Side-chain substitutions in a nanobody directed at ferrous iron transport protein A

A protein surface built from short strands and loops asks two things of a binder: nonpolar side chains must be covered closely, and polar groups that lose their water need new partners. The site considered here, on ferrous iron transport protein A from Cyanophyceae, poses both problems, with hydrophobic strand residues lying beside charged loops. All structures and rankings are computed rather than measured, so each verdict on binding is a prediction from a scored model of the interface.

Target sequence: MKITTSIDELSLGSVGIVAGYSLIYGGYIGKLISKGLIPGTFFVLLNSDLVRGTVQIMLKEKIIILSKPEVNALCIDAATEDNQ

Starting nanobody sequence: QVQLQESGGGLVQAGGSLRLSCAASGRTDNILARGWYRQAPGKEREFVATISSAGIAAYADSVKGRFTISRDNAKNTVYLQMNSLKPEDTAVYYCAAIRLFYDSDTGTPLGVKRYWGQGTQVTVSS

Folding the sequences together gives this model.
């Protein structure tokens, strides 16, 4: 499971885990960290704007919007989910 | 194990209001968020609203301004107040809870479990 997963592959309402960052977009890593997106952080995908390439996610204590380059800089794992 | 029980669904005329409730019991520690999803006939289940353990609420674009999610922590219950209902809001509404799991020795994130209620029917007539 070392394959980079894009946040826009998640369905709305899904949970992801920050796995790391893309070096290609390394200039955005500081922005992601300042927003609280460090490895191991869980988040909920709230919305994806396909026209602008932006996403809205919920962390425990805030909602943030990621720009297209921030989305591209963020590497995630899909959280393992079990139904009852 | 988390158990979720929805109530408050029913038949209502367009423009009307309903309030859904979702009581939770069992293991409710480490909850990231609770929320509401809905499924109309022939469609996939879709996100409606969520409220984080810190009380931060968010909504799907289709319900913003009309629906409000809230919680009562003493009763371990979340609510969905649905105002200005439209026929396209007709669906089975499911509450959900997202519980986080960590490695007890290292604190490393292991994953999540998502728990669902049985669903409550909301029908909005024109």

Residues are numbered sequentially along each chain, not by an antibody scheme. In the starting model, the binder's CDR2 loop lies against target Met58, Lys60, Glu61 and Ile63, and CDR1 also reaches Lys60. CDR3 covers target Val15, Phe42 and Ala79, while the framework meets target Leu12 and Gly13. Each mutant is made from, and compared with, the baseline, meaning the best design up to that point.

Tyr102Trp, in CDR3, ranks worse than the starting design. The tyrosine rests against target Phe42, whereas the tryptophan mutant cannot be placed reliably on the target. The larger ring may fit poorly beside the phenylalanine.

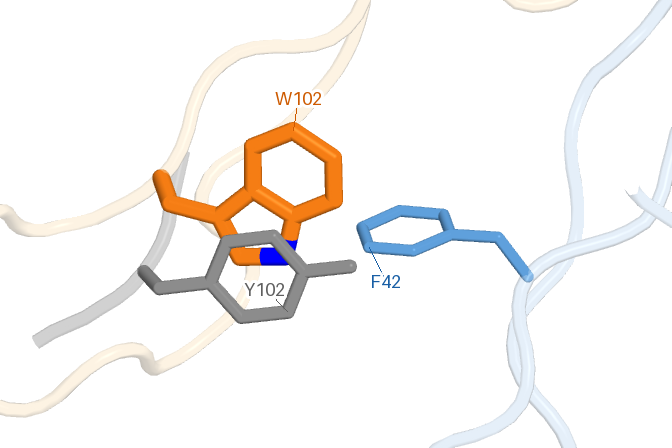
Tyr102Trp beside target Phe42, with the old side chain in gray, the new one in orange and the target in blue. In every panel, a dashed line is a polar contact in that particular model; the text follows the consensus of the predictions, so the two can differ.

Ile56Ser, in CDR2, ranks about level with the baseline and is not retained. Serine still touches target Ile63, as isoleucine does. Binder Tyr37 loses its packing against target Gly13, and binder Ser52 its hydrogen bond to target Lys60, at no evident cost.

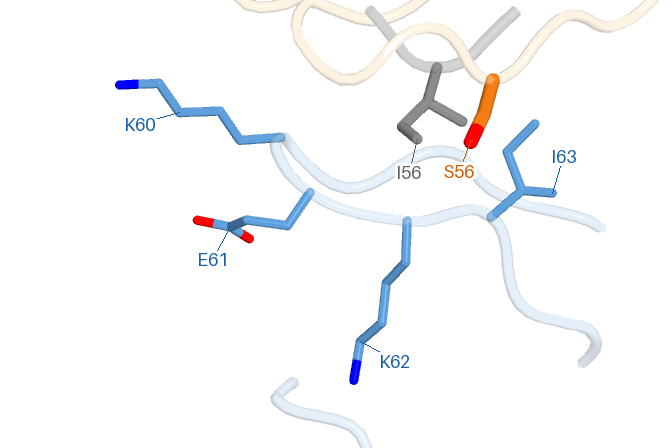
Ile56Ser with target Lys60, Glu61, Lys62 and Ile63.

Ser52Met, also in CDR2, is inferior by the score. Serine sits against target Met58 and Lys60 and hydrogen bonds to the Lys60 backbone. The mutant has no dependable bound model, but methionine is longer and could not donate that bond.

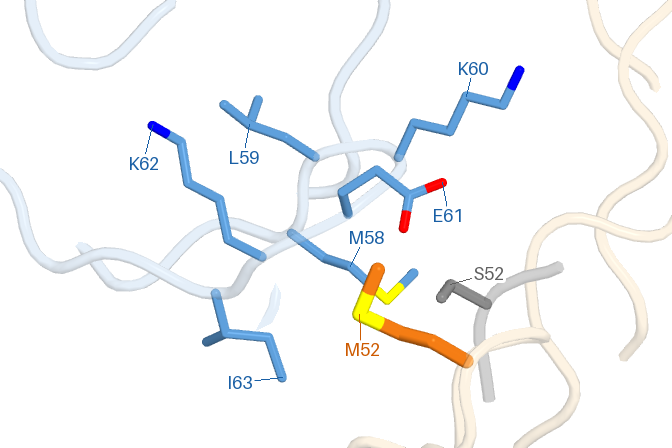
Ser52Met beside the target segment from Met58 to Ile63.

At the next CDR2 position, Ser53Trp ranks far worse. The serine only grazes target Lys60, and with tryptophan the binder finds no convincing placement. Since there is little contact to lose, the added bulk is the likelier cause.

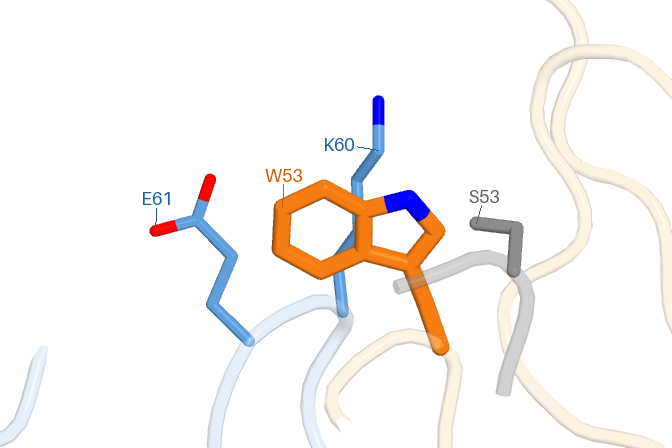
Ser53Trp near target Lys60 and Glu61.

Ser53Thr in CDR2, combined with Val112Leu in CDR3, leaves the ranking essentially unchanged, and neither is kept. Threonine, like serine, hardly reaches target Lys60. Leucine preserves the valine's contacts with target Val15, Phe42 and Ala79, adds Gly16 and Ile17, and forms a main-chain hydrogen bond with target Thr80. Among other shifts, binder Pro109 leaves target Gly40 and Phe42, so gains and losses may cancel.

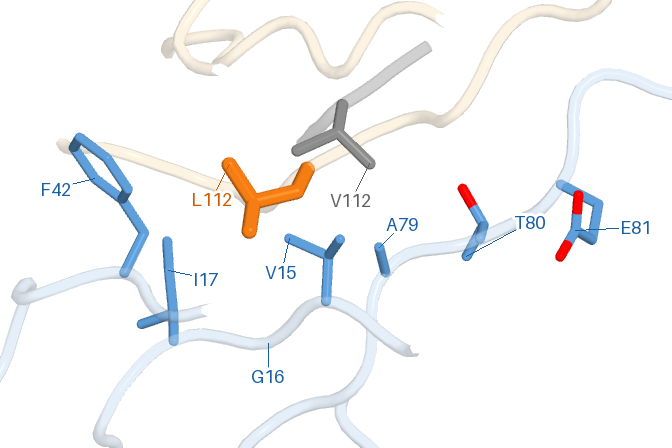
Val112Leu among target Val15, Ile17, Phe42, Ala79 and Thr80.

The CDR3 substitution Leu100Val ranks about the same as the baseline, which stays in place. Both side chains touch target Phe42, although binder Pro109 loses contact with target Gly40. A shorter aliphatic group appears sufficient here.

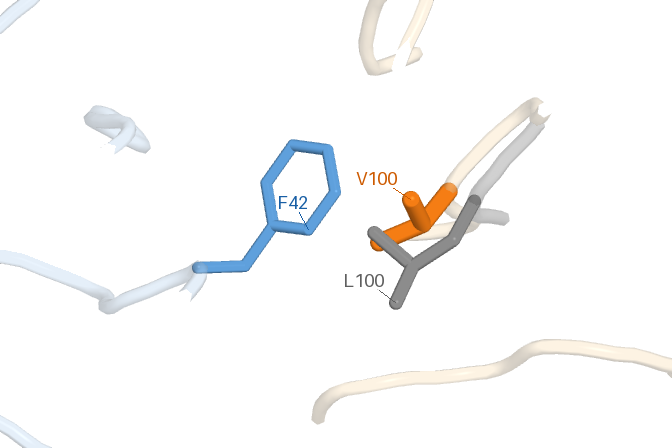
Leu100Val next to target Phe42.

Ser52Asn, in CDR2, ranks far better and becomes the baseline. Asparagine keeps the packing against target Met58 and Lys60, but hydrogen bonds to the backbone of Leu59 in place of Lys60. Binder Leu32 gains contacts with target Phe42, Phe43 and Leu59, while binder Tyr37 loses its packing against target Gly13. The amide plausibly reaches the target main chain in a way that lets CDR1 settle onto the hydrophobic strands.

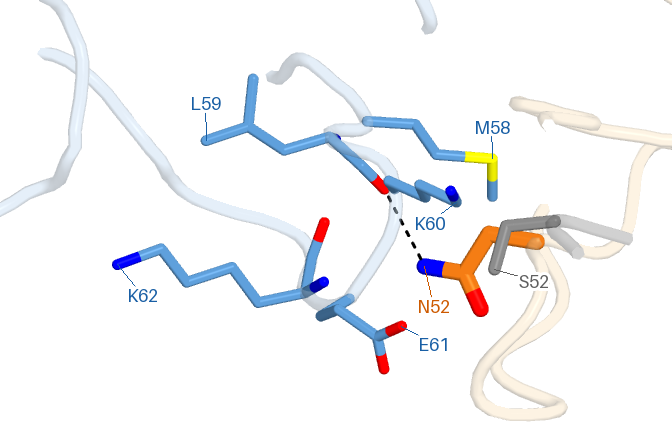
Ser52Asn with target Met58, Leu59 and Lys60.

With Ala58Val, at the end of CDR2, the design ranks worse. Valine retains the alanine's contact with target Leu46 and adds Ile63. Elsewhere, binder Val112 gains a main-chain bond to target Thr80, but binder Leu32 leaves target Phe42 and Phe43, and binder Tyr37 loses its hydrogen bond to target Gly13. The branched side chain may act as a wedge, gaining local contact at the expense of the wider fit.

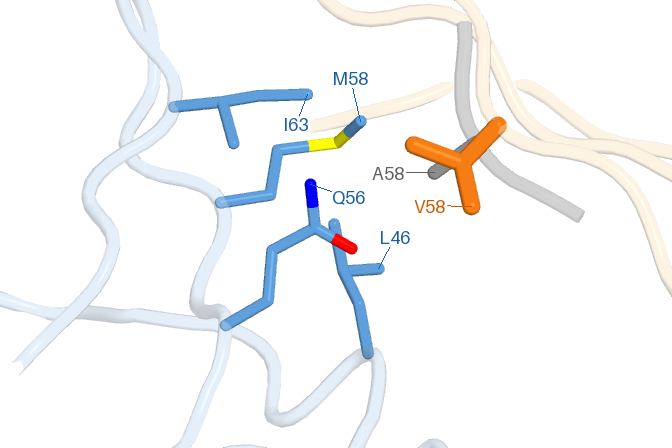
Ala58Val facing target Leu46, Gln56, Met58 and Ile63.

The double mutant carrying Ala58Lys in CDR2 and Arg114Asn in CDR3 is far inferior by the score. In the baseline, the alanine touches target Leu46, and the arginine forms a salt bridge with target Glu81 and a hydrogen bond to the backbone of target Gly13. The mutant yields no trustworthy complex, and this comparison alone cannot assign the loss to either substitution.

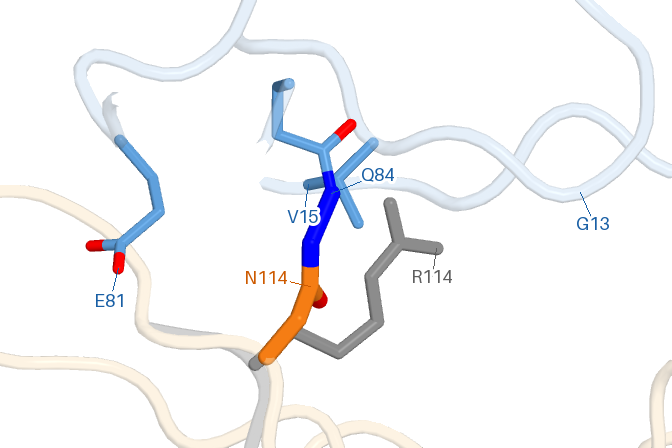
Arg114Asn with target Gly13, Val15, Glu81 and Gln84.

Leu32Asn in CDR1, together with Ile56Trp in CDR2, ranks far worse. The leucine lies against target Phe42, Phe43, Val44, Leu59 and Lys60, and the isoleucine against target Lys62 and Ile63. The mutant's position is uncertain. A polar amide on a mostly nonpolar patch, an oversized ring in CDR2, or both could be responsible.

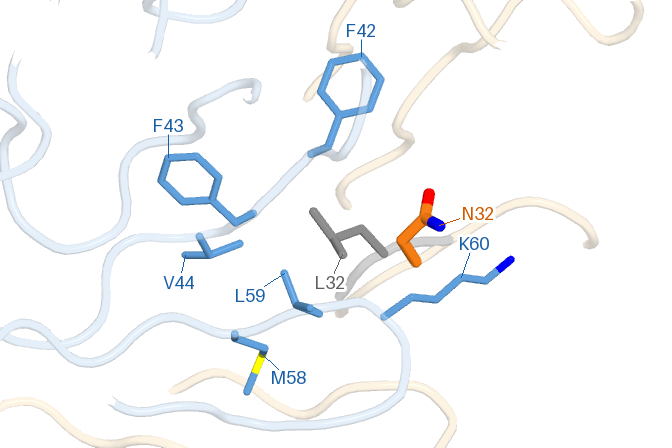
Leu32Asn, overlaid on the baseline's pose, with target Phe42 to Val44 and Met58 to Lys60.

Ala54Ser, in CDR2, ranks worse. Alanine packs against target Glu61, whereas serine only brushes Lys60 and Glu61, and neighboring binder Ser53 stops packing against target Lys60. The hydroxyl may prefer water to a spot where it finds no steady partner.

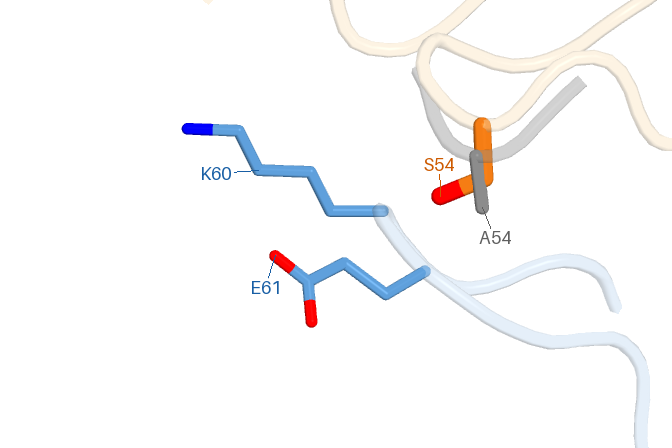
Ala54Ser beside target Lys60 and Glu61.

By the score, the CDR1 mutant Leu32Trp is inferior to the baseline. Tryptophan keeps all the leucine's target partners and adds Met58, and some contacts appear elsewhere. However, binder Asn52 no longer packs against target Lys60, and binder Ser53 loses its hydrogen bonds to that residue's backbone. The large ring seems to gain coverage by displacing CDR2.

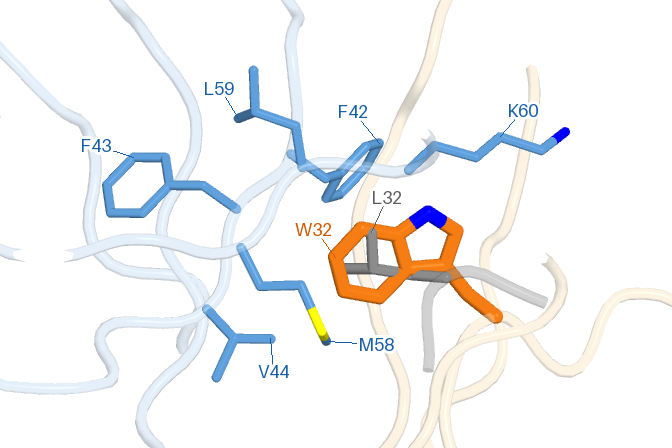
Leu32Trp against target Phe42, Phe43, Val44, Met58, Leu59 and Lys60.

Ile98Trp, in CDR3, ranks worse. It trades the isoleucine's contact with target Val15 for packing against Val44 and a hydrogen bond to the Gly13 backbone. Binder Leu32 meanwhile loses target Phe43, Val44 and Leu59, which suggests that the two binder side chains compete for one patch.

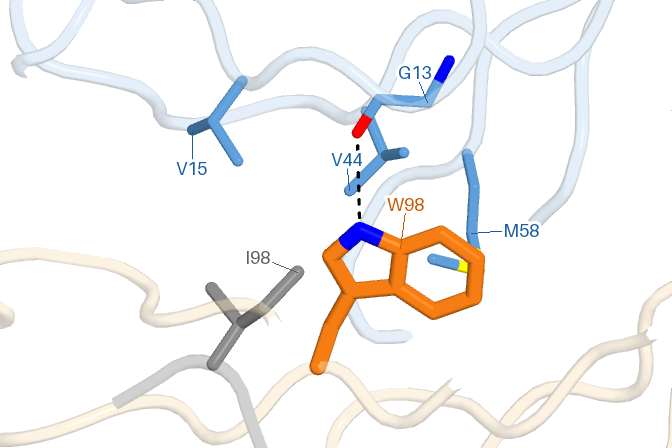
Ile98Trp with target Gly13, Val15, Val44 and Met58.

Pairing Thr50Tyr in CDR2 with Tyr115His in CDR3 gives a mutant that ranks worse. The new tyrosine keeps the threonine's contact with target Met58 and adds Val44, while binder Leu32 loses target Phe42. Binder position 115 makes no lasting target contact in either form. Crowding near Leu32 is possible, but an indirect effect of the histidine cannot be excluded.

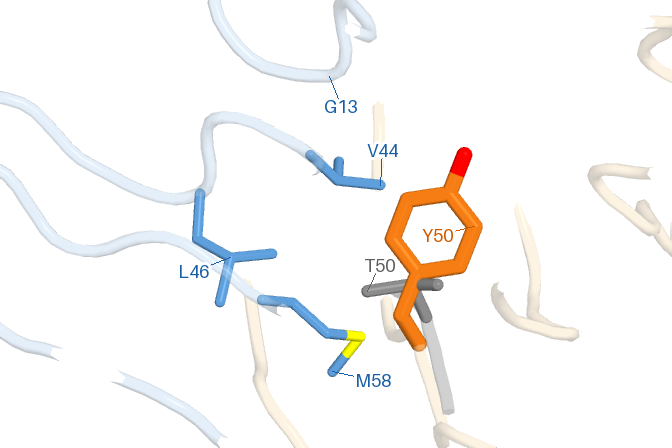
Thr50Tyr with target Gly13, Val44, Leu46 and Met58.

Asn52Ile, in CDR2, ranks far worse, and no reliable bound arrangement emerges. Isoleucine is similar in size to asparagine, but it is branched near the main chain and its side chain cannot hydrogen bond to target Leu59. Taken with the methionine mutant, this points to a need for a compact polar group.

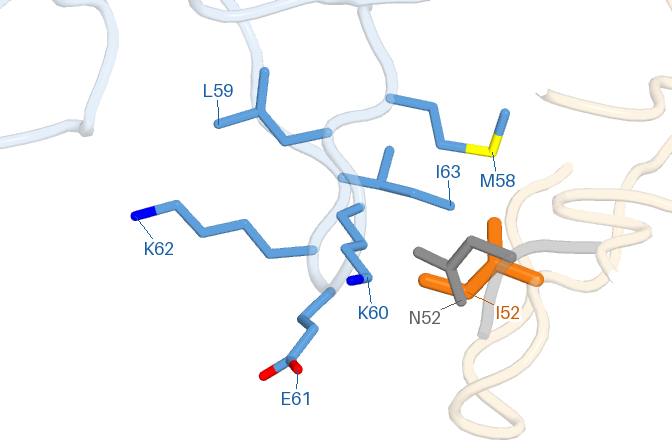
Asn52Ile alongside target residues Met58 to Ile63.

Ser53Gly in CDR2 with Val112Gly in CDR3 is far inferior by the score. The baseline serine hydrogen bonds to target Glu61 and the Lys60 backbone, whereas its replacement holds no steady contact. The valine's packing against target Val15, Phe42 and Ala79 gives way to glancing contacts. Either loss could matter, as could the flexibility that glycine brings to both loops.

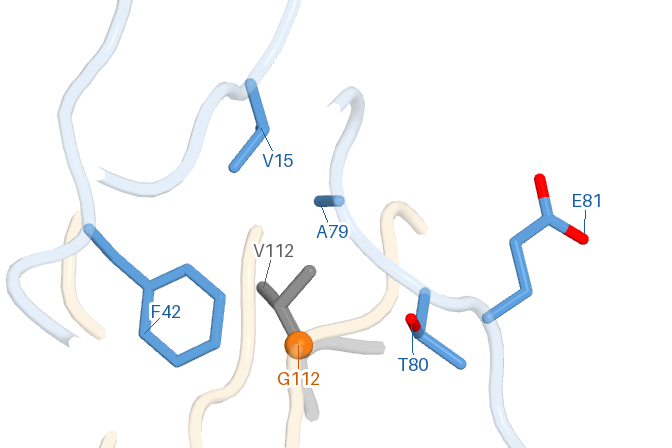
Val112Gly near target Val15, Phe42 and Ala79 to Glu81.

Arg114Asn on its own ranks better and is carried forward. This CDR3 residue gives up its salt bridge with target Glu81 and its bond to Gly13, and now only skims target Thr80, Glu81 and Asn83. Binder Tyr37 regains its packing against target Gly13, but the contacts do not fully explain the improvement. The result also implicates Ala58Lys in the poor ranking of the earlier double mutant, which was made from the same baseline.

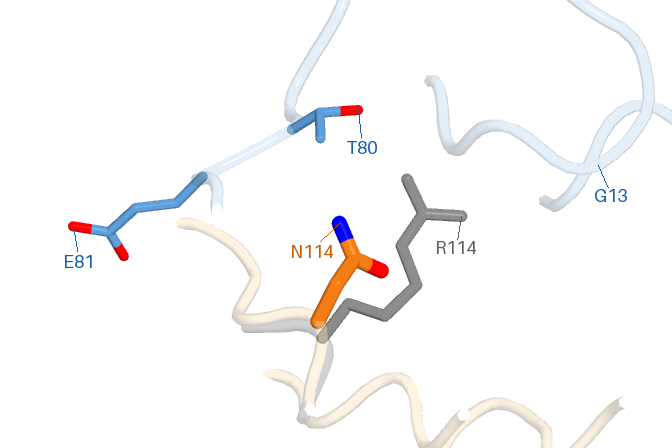
Arg114Asn with target Gly13, Thr80 and Glu81.

At the same position, Asn114Asp ranks far worse. The asparagine's faint contacts are replaced by an equally faint one with target Val15. Because the two side chains have nearly the same shape, charge is the probable cause, perhaps through repulsion from target Glu81.

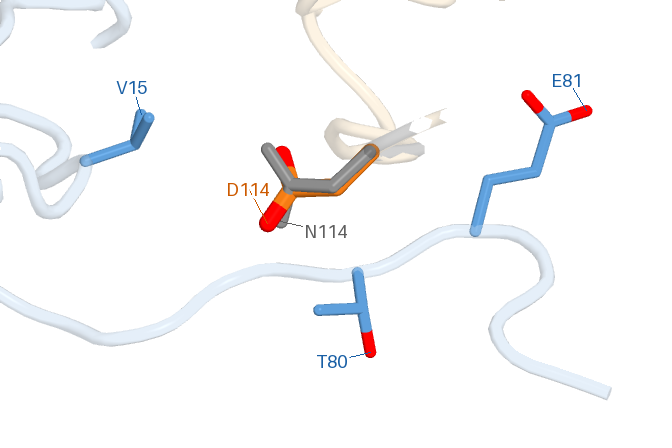
Asn114Asp with target Val15, Thr80 and Glu81.

Ala58Gly in CDR2 with Val112Ala in CDR3 is superior by the score, and both are kept. Glycine has only slight contact with target Leu46, which binder Phe47 now packs against, and binder Asp61 gains a hydrogen bond to target Asn47. The new alanine gives up target Val15, stays against Phe42 and forms a main-chain hydrogen bond with Ala79. Smaller side chains may let the proteins approach more closely, although neither substitution is tested alone.

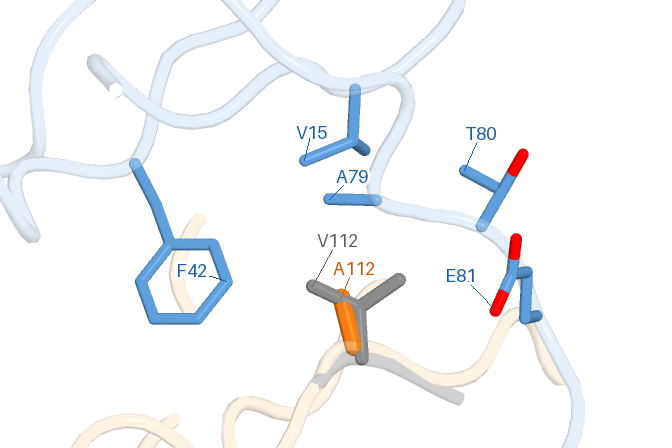
Val112Ala among target Val15, Phe42, Ala79, Thr80 and Glu81.

The best design overall carries Ser52Asn, Ala58Gly, Val112Ala and Arg114Asn. It ranks far better than the starting nanobody, and its interface is predicted with confidence.

Final nanobody sequence: QVQLQESGGGLVQAGGSLRLSCAASGRTDNILARGWYRQAPGKEREFVATINSAGIAGYADSVKGRFTISRDNAKNTVYLQMNSLKPEDTAVYYCAAIRLFYDSDTGTPLGAKNYWGQGTQVTVSS

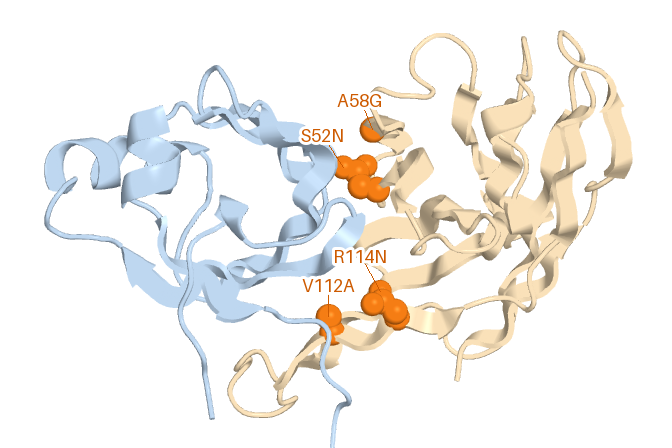
The whole final complex, with the target in pale blue, the binder in pale orange and the side chains that differ from the start as orange spheres.

For this target, the predictions favor a binder that hydrogen bonds to exposed main chain and covers the hydrophobic strands without crowding them. The clearest preference is for asparagine at binder position 52, which in the final model bonds to the backbone of target Leu59 and Lys60, supported by binder Ser53 and Ala54. Nonpolar coverage comes from binder Leu32 on target Phe43 and Val44, binder Ile98 on target Val15, and binder Leu100, Tyr102 and Pro109 around target Phe42. In the framework, Tyr37 and Phe47 meet target Gly13. Small residues are favored at binder positions 58 and 112, at least as a pair, and a neutral amide at 114 is preferred to arginine or aspartate. Serine at binder position 56 and valine at 100 are tolerated in the starting design.

The predictions disfavor methionine or isoleucine at binder position 52, larger side chains at 58, and a negative charge at 114, near target Glu81. Tryptophan ranks worse wherever it is introduced alone, at binder positions 32, 53, 98 and 102. Extra contacts from a larger side chain are best avoided when they come at the expense of the Leu32 packing or the hydrogen bonds between CDR2 and the target backbone.